The target, arsenate reductase YffB: MKKVMTTIYGIKNCDTIKKCKKWLEANNLTFTYHDYRTDGIDKEMVTTFVKQLGWENVLNKRGTTYRQLTDEQKASLNEETAIELLLEMPAMIKRPVLIHNNEYHLGFKPAQYETLFDI

The starting design, an 89-residue minibinder: QPLPDEELTPEERQRHLQIVRSYVQRIIDRIQEYLREHGGDGGDRRLFRQFIVQLLEDENNDLQNEELPESIQQIFDRAMDFFIRRYLP

Predicted starting complex, target first:
């Protein structure tokens, strides 16, 4: 039995997450949606995102959660501290994270998705 | 020393600015709606703060997916700072 090879990670009620799911459904693509707040988040997951994508790409420095960090927290950012922050505050993870055929991608861009899914 | 990554015509700049304006207006509208529903002052302070944080995070993530030029992105960043100062002191 084949497993679903596509997983979208994020936080629900986000416009981009809704658009992403709608796009996948409209193209008859099977996927799993993983919501950090209802389905959970752990250190292994975040470490994998950071290793695959780079912590500076994963961490949303333009978001509200980052802007509320202390100057000390911002100054101390590195791969290890980013993992701990992202685990504590999943809203800082740029969304969606797409895993498709064991490849990791950030954001929802229809043109990019067309290429990734051969559409 | 970092320079903008792209060159914008006046028409391209206006198109991108309109996208930013629409996001900012949507944020304002959602906050005003929340205030109307919660006594004008937002009601419970903790819940209002949670609402503002979530709204701003979601709109920021959505705007980043518009793939706007850095100079235009920075205009939105300043608007986000304004909302944070006003509603999350």
């Amino acid at each position: 039995m084949k497993k679903v090879m596509t997983t979208i990670y994020g936080i629900k009620n986000c416009d981009t997450i809704k658009k992403c799911k709608k796009w996948l459904e409209a193209n008859n693509l099977t996927f799993t949606y993983h919501d950090y707040r209802t389905d959970g988040i752990d250190k292994e997951m975040v470490t994998t995102f950071v290793k695959q994508l780079g912590w500076e790409n994963v961490l949303n420095k333009r978001g509200t959660t980052y802007r509320q960090l202390t100057d000390e927290q911002k100054a101390s950012l590195n791969e290890e501290t980013a993992i701990e922050l992202l685990l504590e505050m999943p809203a800082m993870i740029k969304r969606p994270v797409l895993i498709h055929n064991n490849e990791y991608h950030l954001g929802f861009k229809p043109a990019q998705y067309e290429t990734l899914f051969d559409i | 020393q970092p320079l903008p990554d792209e060159e914008l015509t006046p028409e391209e700049r206006q198109r991108h600015l309109q996208i930013v304006r629409s996001y900012v207006q949507r944020i304002i509208d959602r906050i005003q709606e929340y205030l109307r529903e919660h006594g004008g002052d937002g009601g419970d302070r903790r819940l209002f703060r949670q609402f503002i944080v979530q709204l701003l995070e979601d709109e920021n993530n959505d705007l980043q997916n518009e793939e706007l030029p850095e100079s235009i992105q920075q205009i939105f960043d300043r608007a986000m700072d304004f909302f944070i100062r006003r509603y999350l002191p």

The binder's second and third helices face a site that includes the target's Asn13 to Thr16, its Asn60 to Gln68 region, and loops bearing Arg95, Phe108 and Lys109. All structures and outcomes here are computed predictions, not measurements. Each candidate is built on, and compared with, the reference, meaning the best design so far.

Up, down or flat: how does D58R+E67G affect predicted binding? Up, and this candidate becomes the reference. On helix 2, Asp58 forms a salt bridge with target Arg95, whereas Arg58 rests against target Asn13 and Cys14. In the following loop, Gly67 keeps little of the glutamate's contact with target Lys109, and binder Gln54 loses its hydrogen bond to target Arg37. The new packing may outweigh these losses, but neither substitution can be credited alone.

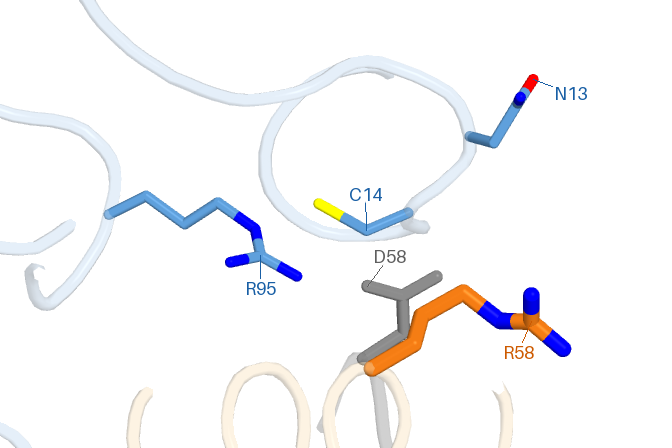
D58R beside target Asn13, Cys14 and Arg95, with the old side chain gray, the new one orange and target residues blue. Each close-up shows one of several predicted models, with close polar atoms joined by dashes; a bond that most other predictions lack is treated as absent in the text.

How does Q73E alter the modelled interaction? It is greatly diminished. Gln73, on helix 3, only grazes target Arg62, yet with glutamate the binder has no reliable placement. An acid near arginine looks attractive, and the contacts do not explain the loss.

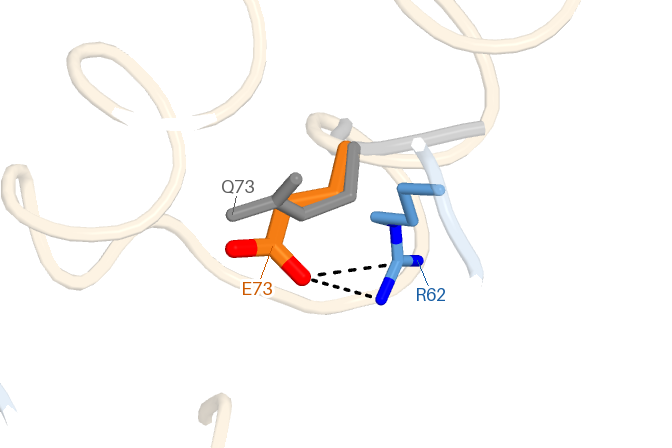
Q73E with target Arg62.

Would D62T bind more weakly than the reference, or more strongly? Much more weakly, by prediction. Asp62, on helix 2, hydrogen-bonds to the backbone of target Asp15 and Thr16 and to the Thr16 side chain. These residues begin a helix, where exposed backbone amides typically welcome a carboxylate. Neutral, branched threonine probably cannot fill that role, and the docking becomes uncertain.

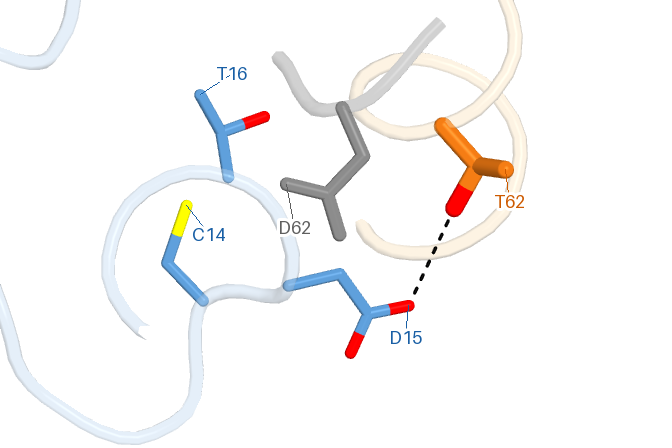
D62T with target Cys14, Asp15 and Thr16.

Is E57H likely to harm binding? Yes, severe harm is predicted. Glu57, on helix 2, lies against target Gly63 and Thr64, hydrogen-bonding to the backbone of Thr64 and Thr65 and to the Thr65 hydroxyl. This looks like another acid capping the start of a helix. Histidine's mostly neutral ring is presumably a poor replacement, and no dependable complex emerges.

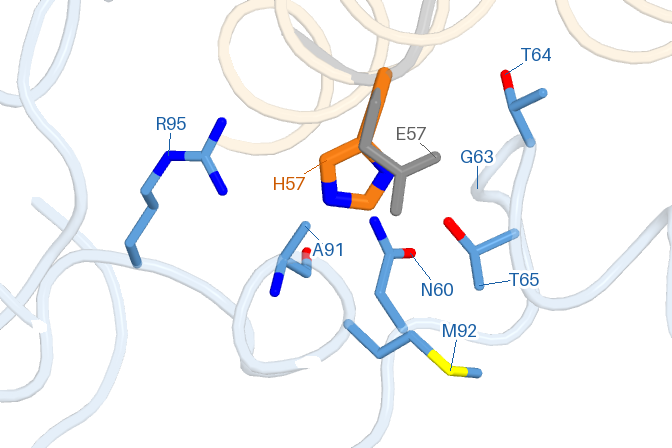
E57H laid onto the earlier pose, near target Gly63, Thr64 and Thr65.

What is the predicted consequence of N60T+D77Q for binding? Decline, and a steep one. The binder's Asn60, on helix 2, hydrogen-bonds to the target's Asn60 and Arg62 backbone, while Asp77, on helix 3, forms salt bridges with target Arg62 and Arg67. The candidate gives up an amide at one position and a charge at the other. Either loss could explain its unsettled placement.

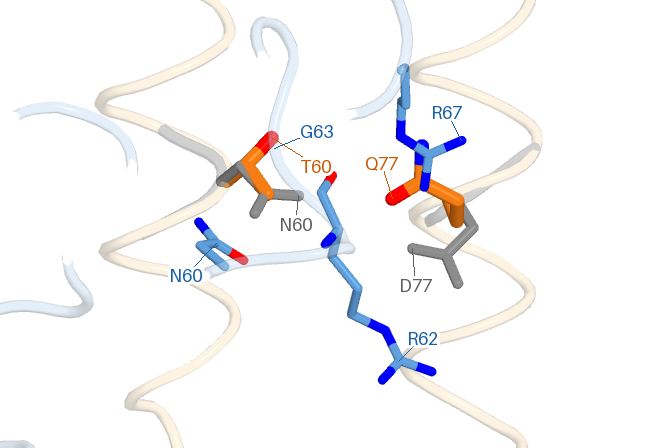
N60T+D77Q laid onto the earlier pose, with target Asn60, Arg62, Gly63 and Arg67.

If we introduce N61D, should we expect the binder to improve? No, expect a large decline. Asn61, on helix 2, leans on target Arg95 and hydrogen-bonds to its backbone, whereas aspartate yields no trustworthy arrangement. The shapes are similar, so the amide's ability to donate a hydrogen bond may be what matters.

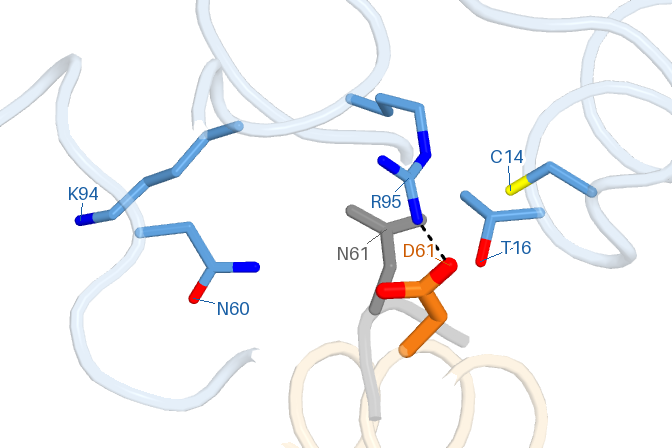
N61D among target residues including Asn60, Lys94 and Arg95.

Does R58N send predicted binding up or down, or leave it flat? Up, and Asn58 joins the reference. Where arginine simply touches target Asn13 and Cys14, asparagine keeps the Cys14 contact and hydrogen-bonds to the target's Asn13 backbone and Arg95. Binder Glu57 also gains contact with target Ala91, and binder Asn60 with target Gly63. A compact amide plausibly links these target loops without bringing positive charge near Arg95.

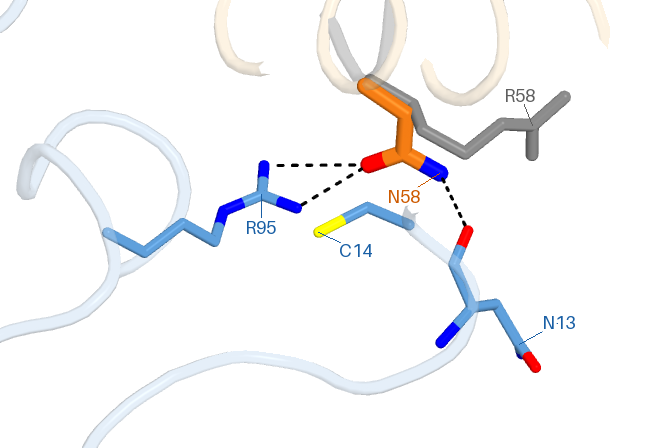
R58N with target Asn13, Cys14 and Arg95.

What does Q1N do to the computed interaction? It leaves it essentially unaltered, and the reference keeps Gln1. At the binder's N-terminal tip, neither residue makes lasting contact with the target.

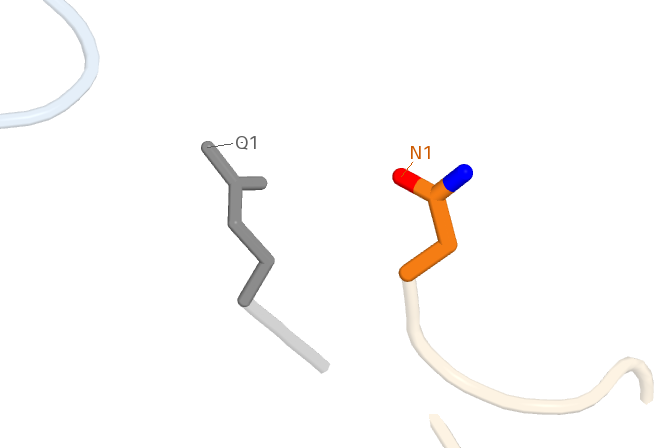
Q1N, with the old binder laid onto the new pose and no target residue near enough to draw.

Would E57T+D81E make binding weaker or stronger? Far weaker, the prediction suggests, with no well-defined docking. Threonine removes the carboxylate that engages target Thr64 and Thr65, while glutamate lengthens the helix 3 acid that pairs with target Arg67. E57H makes position 57 the likelier cause, but the effects are not separated.

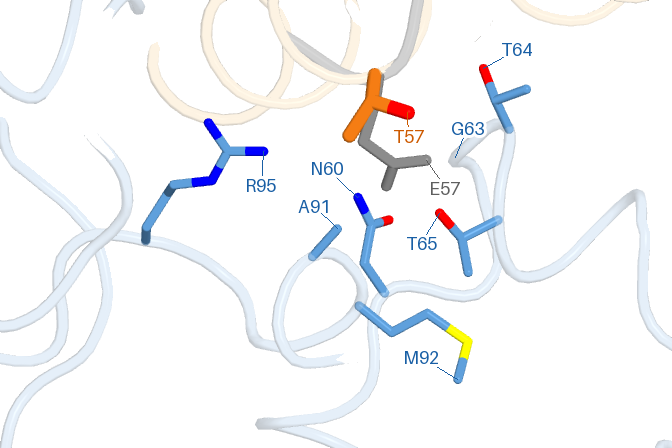
E57T laid onto the earlier pose, near target Thr64, Thr65 and Ala91.

Is D62K+M80Q likely to be harmful? Yes, it is predicted to be very harmful, leaving the binder's position unresolved. Lysine might seem a partner for target Asp15, but it replaces Asp62's backbone-binding carboxylate with a positive charge that the start of a helix usually disfavors. Met80, on helix 3, only brushes target Arg62, Thr64 and Arg67, although its replacement may contribute.

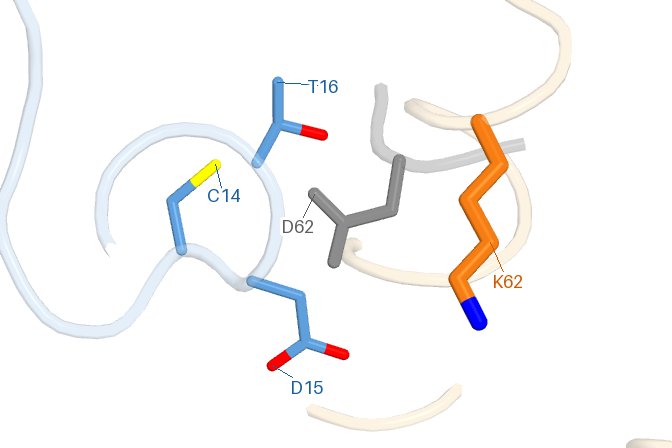
D62K with target Cys14, Asp15 and Thr16.

Which word describes the expected effect of D62L on binding? Decline, by a wide margin. Leucine removes the like-charge pairing with target Asp15, but its side chain cannot hydrogen-bond to that residue or to Thr16, and no convincing complex results. Those bonds appear to be worth more than any relief from repulsion.

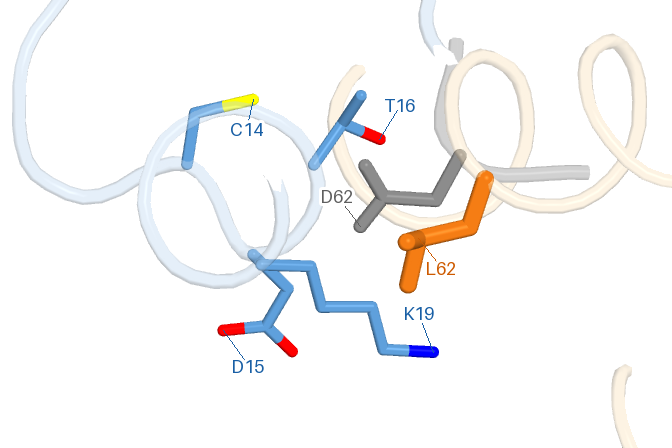
D62L with target Cys14, Asp15, Thr16 and Lys19.

Should we expect E57D to improve the binder? Yes, improvement is expected, and Asp57 is carried forward. Aspartate retains hydrogen bonds to the target's Thr64 and Thr65 backbone and Thr65 hydroxyl. It now nestles against both threonines, giving up contact with target Gly63 and Ala91, while binder Asp77 gains a backbone hydrogen bond to target Arg67. The shorter, less flexible side chain may hold the same charge in place at lower cost.

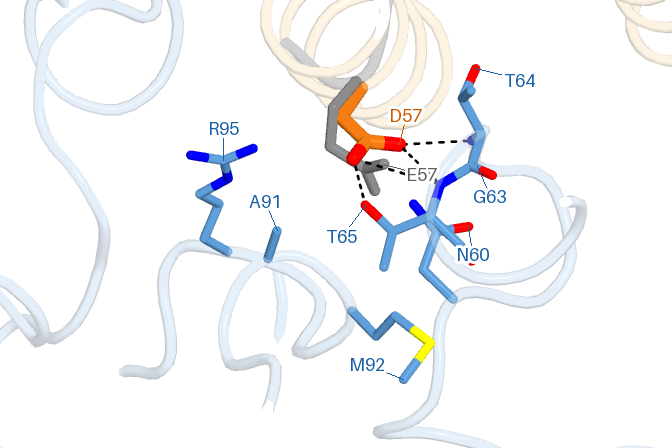
E57D among target residues including Gly63, Thr64, Thr65 and Ala91.

With D62E, is predicted binding up, down or flat? Sharply down. Glutamate preserves the hydrogen bonds to target Asp15 and Thr16 and adds packing against Thr16, while binder Asn65 trades its own packing there for a hydrogen bond. These contacts do not account for the drop, though the extra length may strain the fit.

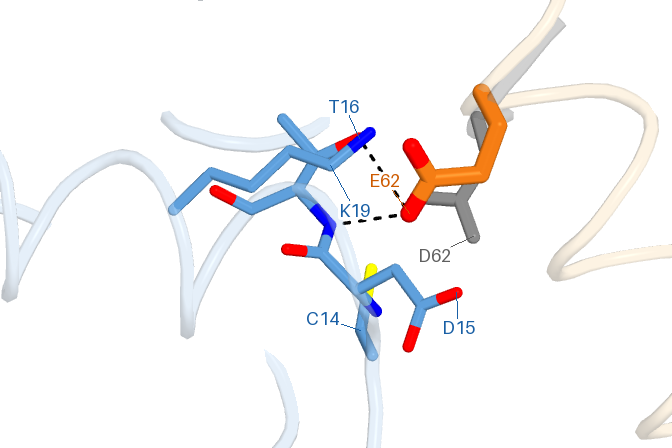
D62E with target Cys14, Asp15, Thr16 and Lys19.

How does D57Y change the modelled interaction? It is much diminished, and the binder cannot be placed with confidence. Tyrosine lacks the carboxylate that engages target Thr64 and Thr65, and its ring is probably too bulky for the space.

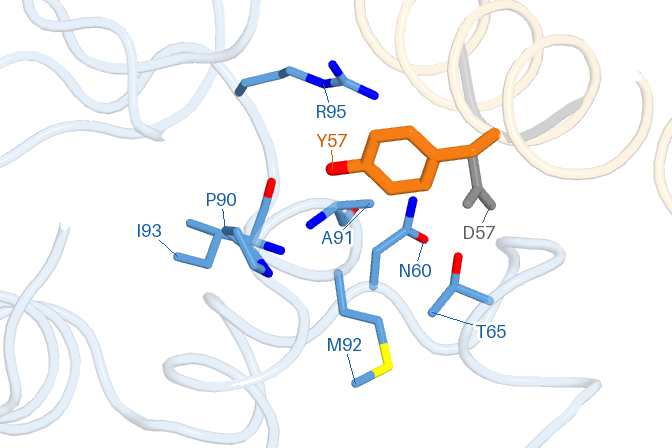
D57Y laid onto the earlier pose, near target Thr65, Ala91 and Arg95.

Would E70D bind more weakly or more strongly? Probably neither: predicted binding is roughly equal, so the reference keeps Glu70. Both acids form a salt bridge from helix 3 to target Arg62, suggesting that length matters little here. Binder Asp77 gains packing against that arginine without evident benefit.

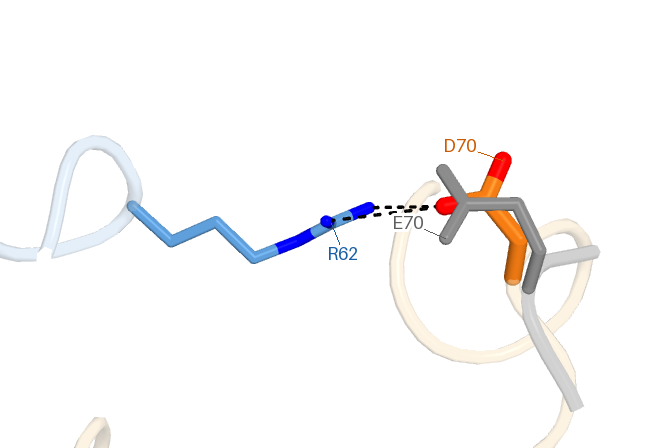
E70D with target Arg62.

Is D62N+E70F likely to hurt binding? Yes, a large loss is predicted. Asn62 keeps the hydrogen bonds to target Thr16 but loses the one to the Asp15 backbone, and Phe70 exchanges the salt bridge with target Arg62 for a glancing contact. Either missing charge, or both, could be responsible.

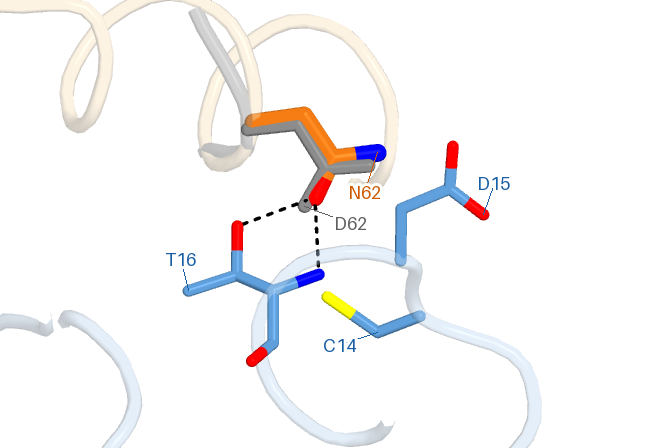
D62N with target Cys14, Asp15 and Thr16.

The best design overall carries E57D+D58N+E67G, ranks far above the start and has a confidently predicted interface: QPLPDEELTPEERQRHLQIVRSYVQRIIDRIQEYLREHGGDGGDRRLFRQFIVQLLDNENNDLQNEGLPESIQQIFDRAMDFFIRRYLP

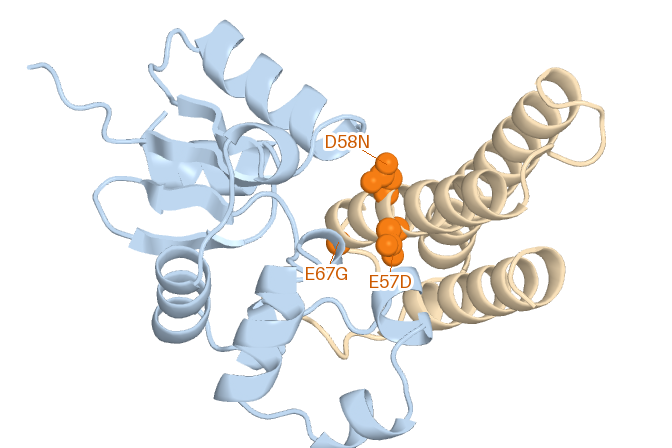
The final complex, with the target pale blue, the binder pale orange and side chains that differ from the start as orange spheres.

Against this target, the predictions favor short, polar side chains along binder helix 2. Aspartate is preferred at 57, facing target Thr64 and Thr65, and at 62, facing target Asp15 and Thr16. Glutamate is workable at 57 but very costly at 62. Asparagine is favored at 58, between target Asn13 and Arg95, and at 61, against the Arg95 backbone.

On helix 3, either acid at 70 can pair with target Arg62. Binder Asn60 and Asp77, which engage the target's Asn60, Arg62 and Arg67, seem worth keeping, though they are only tested together, and Gly67's contribution is never isolated. The predictions argue against neutral or bulky replacements at 57 and 62, and against turning the amides at 61 and 73 into acids merely because a target arginine is near.